# Fitting a nanobody to acidic loops and a greasy helix

Acidic side chains and exposed backbone are comfortable in water, so a binder that covers them must offer polar partners in return. Hydrocarbon side chains want close, nonpolar company instead. Our site on the Thiorhodovibrio nucleoid-associated protein Thi970DRAFT_02322 makes both demands, with aspartate- and glycine-bearing loops beside helical leucines.

Target: MIEDLDKILTIAGRMQTEMPALKEKLAATDFTAEAGGGAVSATVNGKLGIVDLKIAEQIRNDPTTDYDLLETLIKAAISAAQAQAADAAAKAMKELTGGMDIAEG

Starting binder, a 119-residue nanobody: QVKLQESGGGLVQPGESLTLSCAVSVRLSSISTVGWYRQAPGKQREMVASITRKGKTKYLDSVKGRFTVSRDNTKNTVKLQMNSLKPEDTAIYYCNAMDLTLESYAKYWGQGTQVTVSS

Co-folded model of the target and the binder:
Amino acid sequence: MIEDLDKILTIAGRMQTEMPALKEKLAATDFTAEAGGGAVSATVNGKLGIVDLKIAEQIRNDPTTDYDLLETLIKAAISAAQAQAADAAAKAMKELTGGMDIAEG
Amino acid sequence: QVKLQESGGGLVQPGESLTLSCAVSVRLSSISTVGWYRQAPGKQREMVASITRKGKTKYLDSVKGRFTVSRDNTKNTVKLQMNSLKPEDTAIYYCNAMDLTLESYAKYWGQGTQVTVSS
Repeated sequence: MIEDLDKILTIAGRMQTEMPALKEKLAATDFTAEAGGGAVSATVNGKLGIVDLKIAEQIRNDPTTDYDLLETLIKAAISAAQAQAADAAAKAMKELTGGMDIAEG
Repeated sequence: QVKLQESGGGLVQPGESLTLSCAVSVRLSSISTVGWYRQAPGKQREMVASITRKGKTKYLDSVKGRFTVSRDNTKNTVKLQMNSLKPEDTAIYYCNAMDLTLESYAKYWGQGTQVTVSS
């Protein structure tokens, strides 16, 4: 009982002191994914902001490129990069809380 | 591997018509864009016409209104109808396929077929 309360207070203290630094570190971390065998590359940060989007030169310069398909590939690359970022954020939060789910959430 | 085989080239007089055909070795409905390029002696290869899976077409400005690209997914063929041919249209014509999917990108070329419009 008192040991459980001490663990909760310790985790709460760590969250209050370490959460701002974790958010800053995630915002500074980039995650990159590709679609179309490298036709599109998207980079997002840990706050899911899009940092970069690149379309391969051979796709950009090809007059036969199907732009409807290219839009689909762009969405796929961004979604995949965001999934990587979300996974990294979830792992960092789990490590910070010692594996405990966040009660506020 | 996608294989492309052109046919229908030949020698014609100015103002005549030709139809080029391209047989595709896989289901054409799985290919994102198919079309035609040409290369005249001493010139760079240039896109002539293309058609996407959804039927959207593009044409080189100098052939608009004279050339028509089409695809027949049932017969796995791509056609280029060339009307009002001019000596400037003389070139080797290549069938081209762009296979762009979520996972991969590749381009395929045929061997080419000669079109000669006499002067």

Every structure here, and every gain or loss in binding, is a computational estimate rather than a measurement. A script chooses the swaps and applies them to the template, meaning the best design so far. Swaps are always in the binder, and numbering runs sequentially along each chain rather than following an antibody scheme.

## 1. S104R

Binder S104, in CDR3, only grazes target G36 and G37. Here is the prediction for S104R: binding is up.

Arginine also just grazes those glycines, and binder L100 loses its contact with target G36, so the contacts don't explain the gain. S104R joins the template.

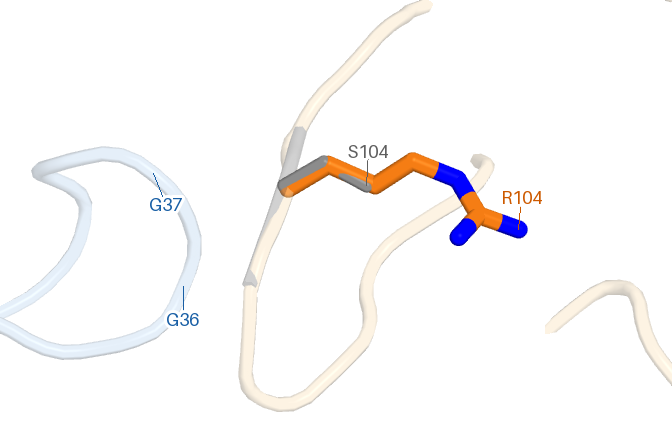
S104R beside target G36 and G37, with the old side chain gray, the new one orange and target residues blue. Here and below, any dashes link polar atoms that lie close in one sampled model; the text counts only contacts that most of the models share.

## 2. L100K+T101Y

In CDR3, L100 nestles against target I59, L69 and L73, while T101 brushes target G36 and L73. With L100K+T101Y, predicted binding deteriorates sharply versus the template.

No reliable pose emerges, and the template stays. A charge probably sits badly in this greasy patch, though the tyrosine may share the blame.

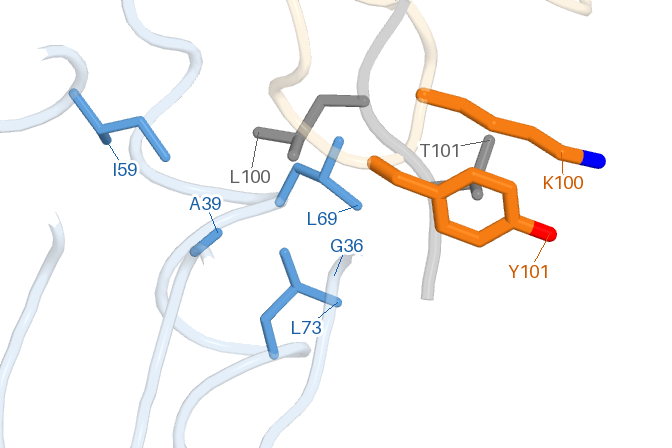
L100K+T101Y with target G36, A39, I59, L69 and L73.

## 3. K58T+Y105T

Binder K58, in CDR2, hydrogen-bonds to the backbone of target P63, and CDR3's Y105 rests on target Q58 and I59. Carrying K58T+Y105T, the binder is expected to hold far more weakly than the template.

Its placement is uncertain, and both swaps are dropped. Threonine may be too short for either job.

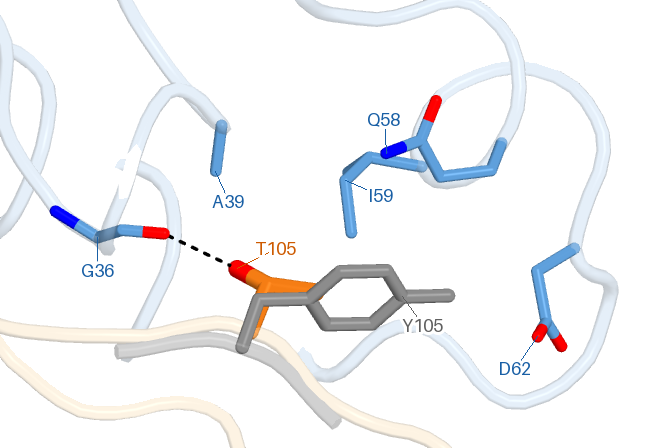
Y105T with target G36, A39, Q58, I59 and D62.

## 4. T52H+M98N

CDR2's T52 leans on target D66, and CDR3's M98 lies against target D62 and T65. Following T52H+M98N, modelled binding is greatly reduced.

Without a dependable pose, we can only guess that histidine crowds the loop or asparagine falls short of it. Neither is kept.

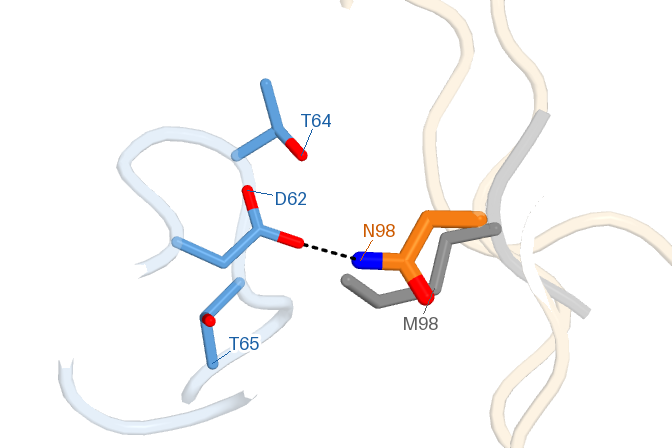
M98N with target D62, T64 and T65.

## 5. T33N

CDR1's T33 touches target T64 and hydrogen-bonds to its backbone. The computed call for T33N: binding is down.

The binder has no convincing placement, and the template stands. Trading a compact hydroxyl for a longer amide plausibly spoils the hydrogen-bond geometry.

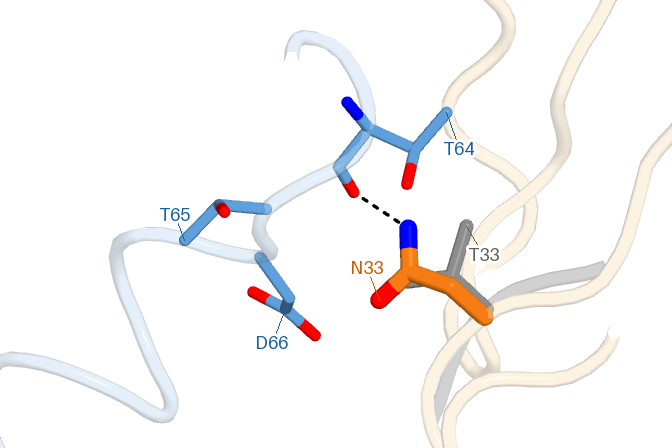
T33N with target T64, T65 and D66.

## 6. S50Y+Y105W

CDR2's S50 sits against target T64, and binder Y105 against target Q58 and I59. With S50Y+Y105W, predicted binding falls far below the template's.

No trustworthy pose results, and both swaps are discarded. Each adds bulk, which may keep the surfaces from closing.

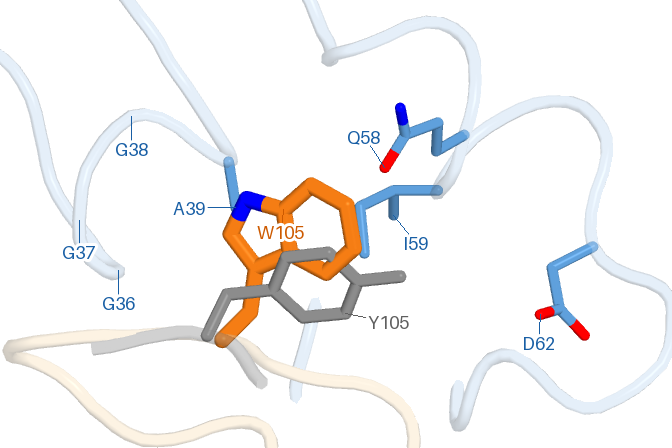
Y105W with target residues including Q58, I59 and D62.

## 7. T33S+M98Q

Binder T33 bonds to the backbone of target T64, while binder M98 touches target D62 and T65 without hydrogen bonding. Carrying T33S+M98Q, the binder forms a stronger predicted interaction than the template does.

S33 keeps the backbone bond and adds a bond to the side chain of target T64. Q98 hydrogen-bonds to target D62 and T65, and binder K56 gains a salt bridge to target D68. The polar loop seems better satisfied, though neither swap can claim the credit alone. Both enter the template.

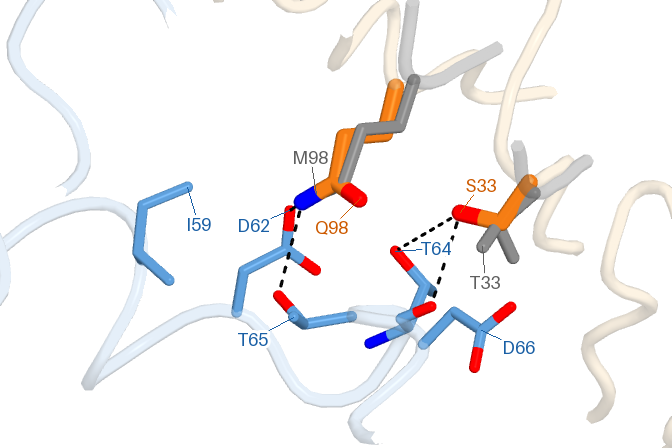
T33S+M98Q with target I59, D62, T64, T65 and D66.

## 8. K56W+L100T

CDR2's K56 pairs with target D68, and binder L100 covers target I59, L69 and L73. Following K56W+L100T, computed binding is much reduced.

The pose is unresolved, and the template stays. Tryptophan cannot form a salt bridge and threonine offers less greasy surface, so either could be responsible.

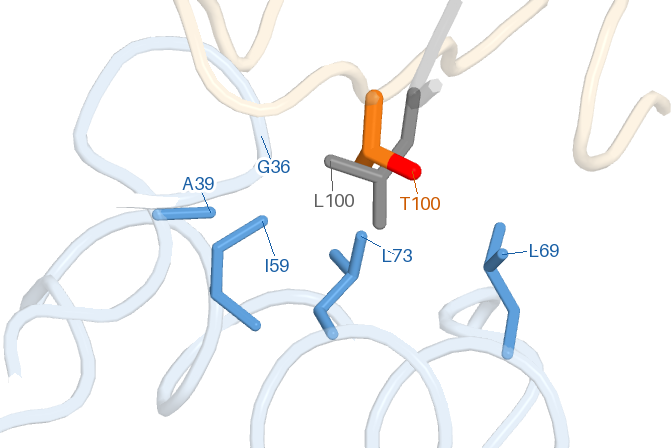
L100T, laid onto the earlier design's pose, with target G36, A39, I59, L69 and L73.

## 9. T52N+R104S

Binder T52 contacts target D66, and binder R104 skims target G36 and G37. Here is the prediction for T52N+R104S: binding is far down.

N52 adds a hydrogen bond to target D66, but binder S33 loses its bond to the side chain of target T64, and binder K56 its bridge to target D68. Those losses, along with undoing the favorable arginine swap, may outweigh the new bond. The pair is dropped.

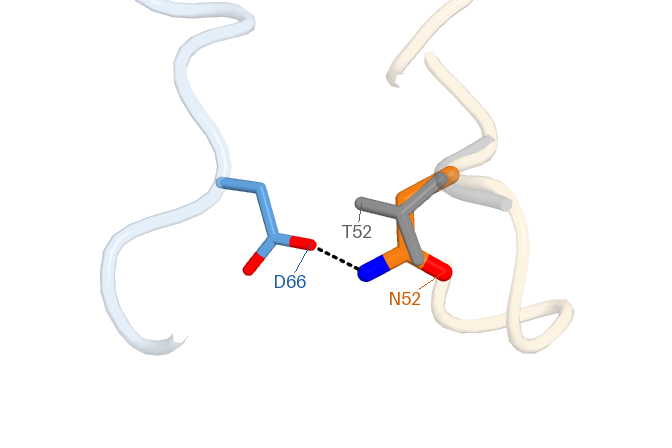
T52N with target D66.

## 10. T52K+N96Y

Binder T52 rests on target D66, while CDR3's N96 scarcely reaches target T64. With T52K+N96Y, modelled binding deteriorates steeply versus the template.

Lysine near aspartate looks attractive, but no reliable pose supports a salt bridge. Either larger side chain might crowd the loop, and neither is kept.

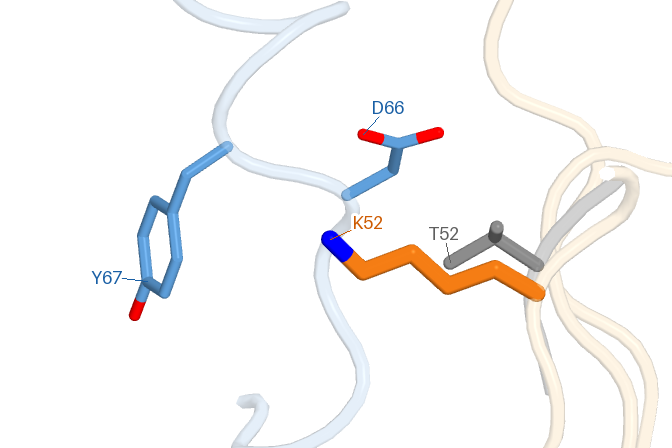
T52K with target D66 and Y67.

## 11. Q98N

Binder Q98 hydrogen-bonds to target D62 and T65. Carrying Q98N, the binder is predicted to interact more weakly than the template.

The shorter amide bonds to target D62 and T64 instead. Binder S33 loses its packing and side-chain bond with target T64, although binder Y105 gains a backbone bond to target G36. Glutamine's extra methylene apparently lets it reach the loop without disturbing its neighbor, and Q98 stays.

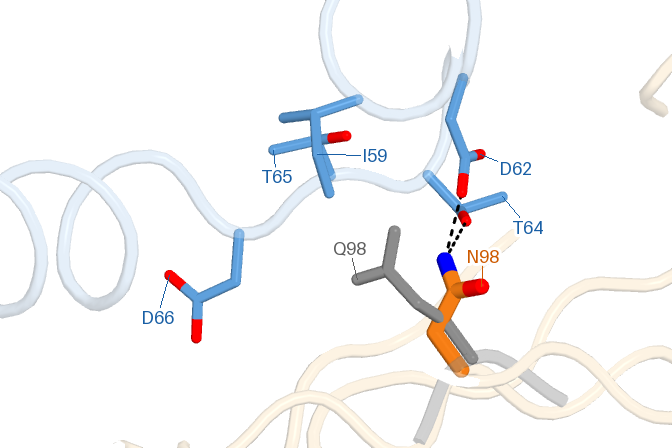
Q98N with target I59, D62, T64, T65 and D66.

## 12. N96S+E103T

Binder N96 lightly brushes target T64, and CDR3's E103 bonds backbone to backbone with target G37. Following N96S+E103T, predicted binding is enhanced.

S96 makes no lasting target contact and T103 keeps the same backbone bond, so the contacts offer no clear explanation. Removing a negative charge near an acidic site might help, but the swaps are untested separately. Both join the template.

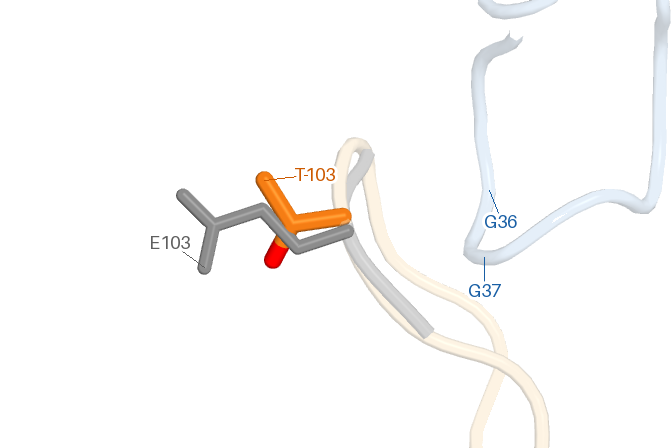
E103T with target G36 and G37.

## 13. Q98N+R104S

Binder Q98 links target D62 and T65, while binder R104 hovers by target G36 and G37. The computed call for Q98N+R104S: binding is sharply down.

N98 bonds only to target D62, and binder S33 again loses packing and its side-chain bond with target T64. Designs 1 and 11 suggest that both swaps contribute. The template is unchanged.

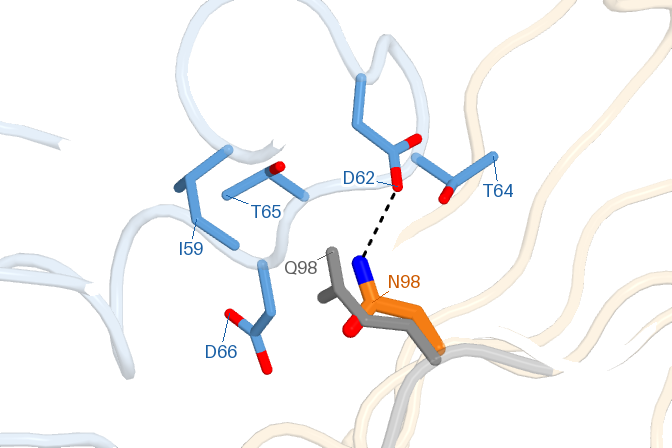
Q98N beside target I59, D62, T64, T65 and D66.

## 14. Q98Y+L102M

Binder Q98 bonds to target D62 and T65. CDR3's L102 touches target L73 and pairs backbones with target G36. With Q98Y+L102M, expected binding drops far below the template's.

M102 preserves leucine's contacts, whereas Y98 presses on target I59, D62 and T65 without hydrogen bonds. Binder Y105 picks up target A39, but binder S33 and K58 lose bonds to target T64 and T65, respectively. Covering polar groups without partnering them is a likely cost, though methionine may also matter. Both swaps are dropped.

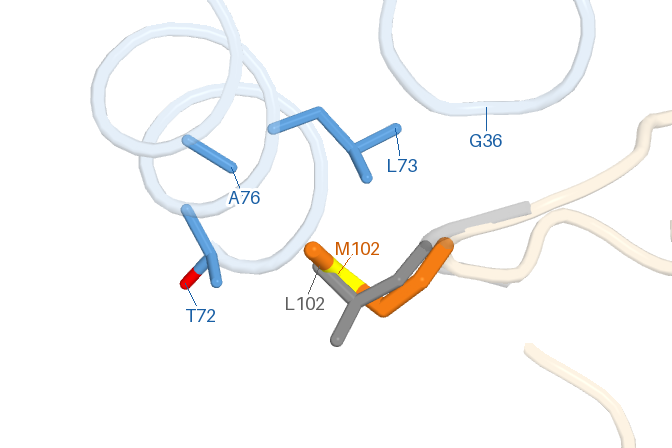
L102M with target G36, T72, L73 and A76.

## 15. T103E+R104S

Binder T103 pairs backbones with target G37, and binder R104 grazes target G36 and G37. Carrying T103E+R104S, the binder forms a weaker modelled interaction than the template.

Those contacts persist, and binder Y37 even gains one with target P63. Charge is a plausible explanation, since both swaps make the binder more negative near an acidic site. The template stays.

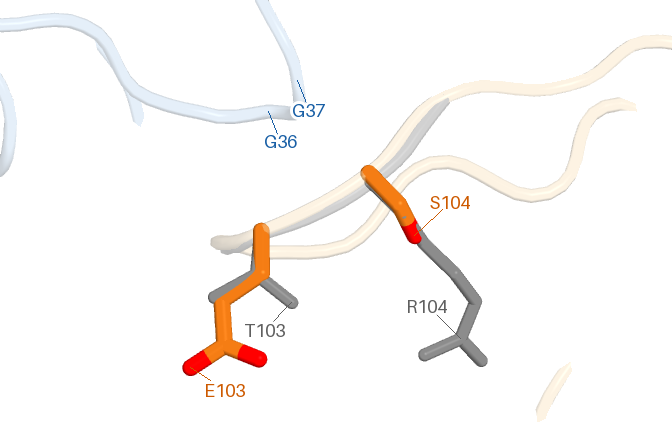
T103E+R104S with target G36 and G37.

## 16. G35L+S50G

CDR1's G35 hardly meets target T64, while binder S50 sits against it. Following G35L+S50G, predicted binding is greatly reduced.

L35 reaches target D62, and G50 only skims target T64. Binder T52 and K58 now touch that threonine and binder Y105 touches target A39, but binder S33 and Y37 lose their packing on target T64, and S33 its bond to that backbone. Redistributing bulk seems to unseat the loop, and neither swap is kept.

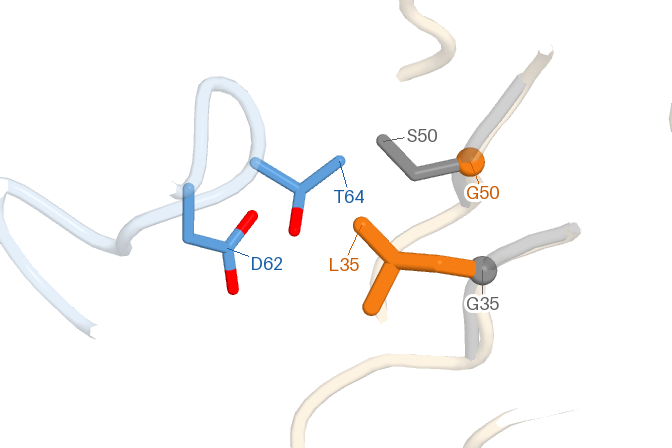
G35L+S50G with target D62 and T64, the old binder laid onto the new pose.

## What this target wants

The best overall is design 12, carrying T33S+N96S+M98Q+E103T+S104R. Its predicted binding is far better than the starting binder's, and its interface is modelled with moderate confidence.

Final binder: QVKLQESGGGLVQPGESLTLSCAVSVRLSSISSVGWYRQAPGKQREMVASITRKGKTKYLDSVKGRFTVSRDNTKNTVKLQMNSLKPEDTAIYYCSAQDLTLTRYAKYWGQGTQVTVSS

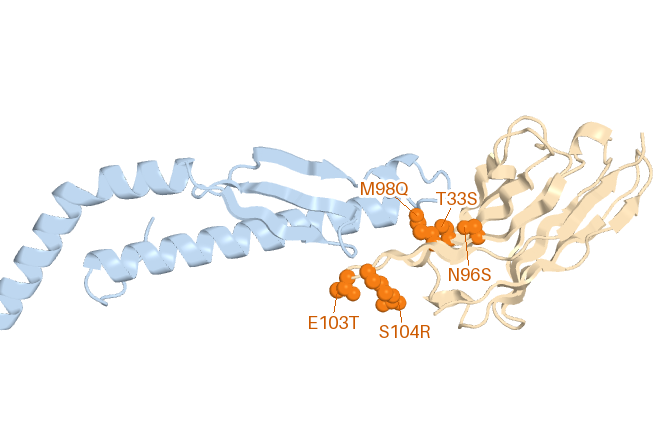
The final complex, with the target pale blue, the binder pale orange and side chains that differ from the start as orange spheres.

Along the target loop from D62 to D66, the predictions favor polar side chains of well-matched length. In the binder, that means a small hydroxyl at 33, glutamine at 98 and compact residues at 35, 50 and 52. Binder K58 bonds to the loop's backbone, binder K107 pairs with target D62, and framework Y37 and M47 support target T64 and P63.

On the helices, they favor keeping nonpolar and aromatic cover: binder L100 on target I59, L69 and L73, binder L102 on target L73, and binder Y105 on target Q58 and I59. Binder positions 102 and 103 hold target G36 and G37 through backbone bonds, and the preferred design has a neutral residue at 103 and arginine at 104.

The predictions argue against asparagine at binder 33, or in place of glutamine at 98. More tentatively, because those swaps come in pairs, they disfavor extra bulk around target T64, polar replacements for binder L100 and a more negative CDR3.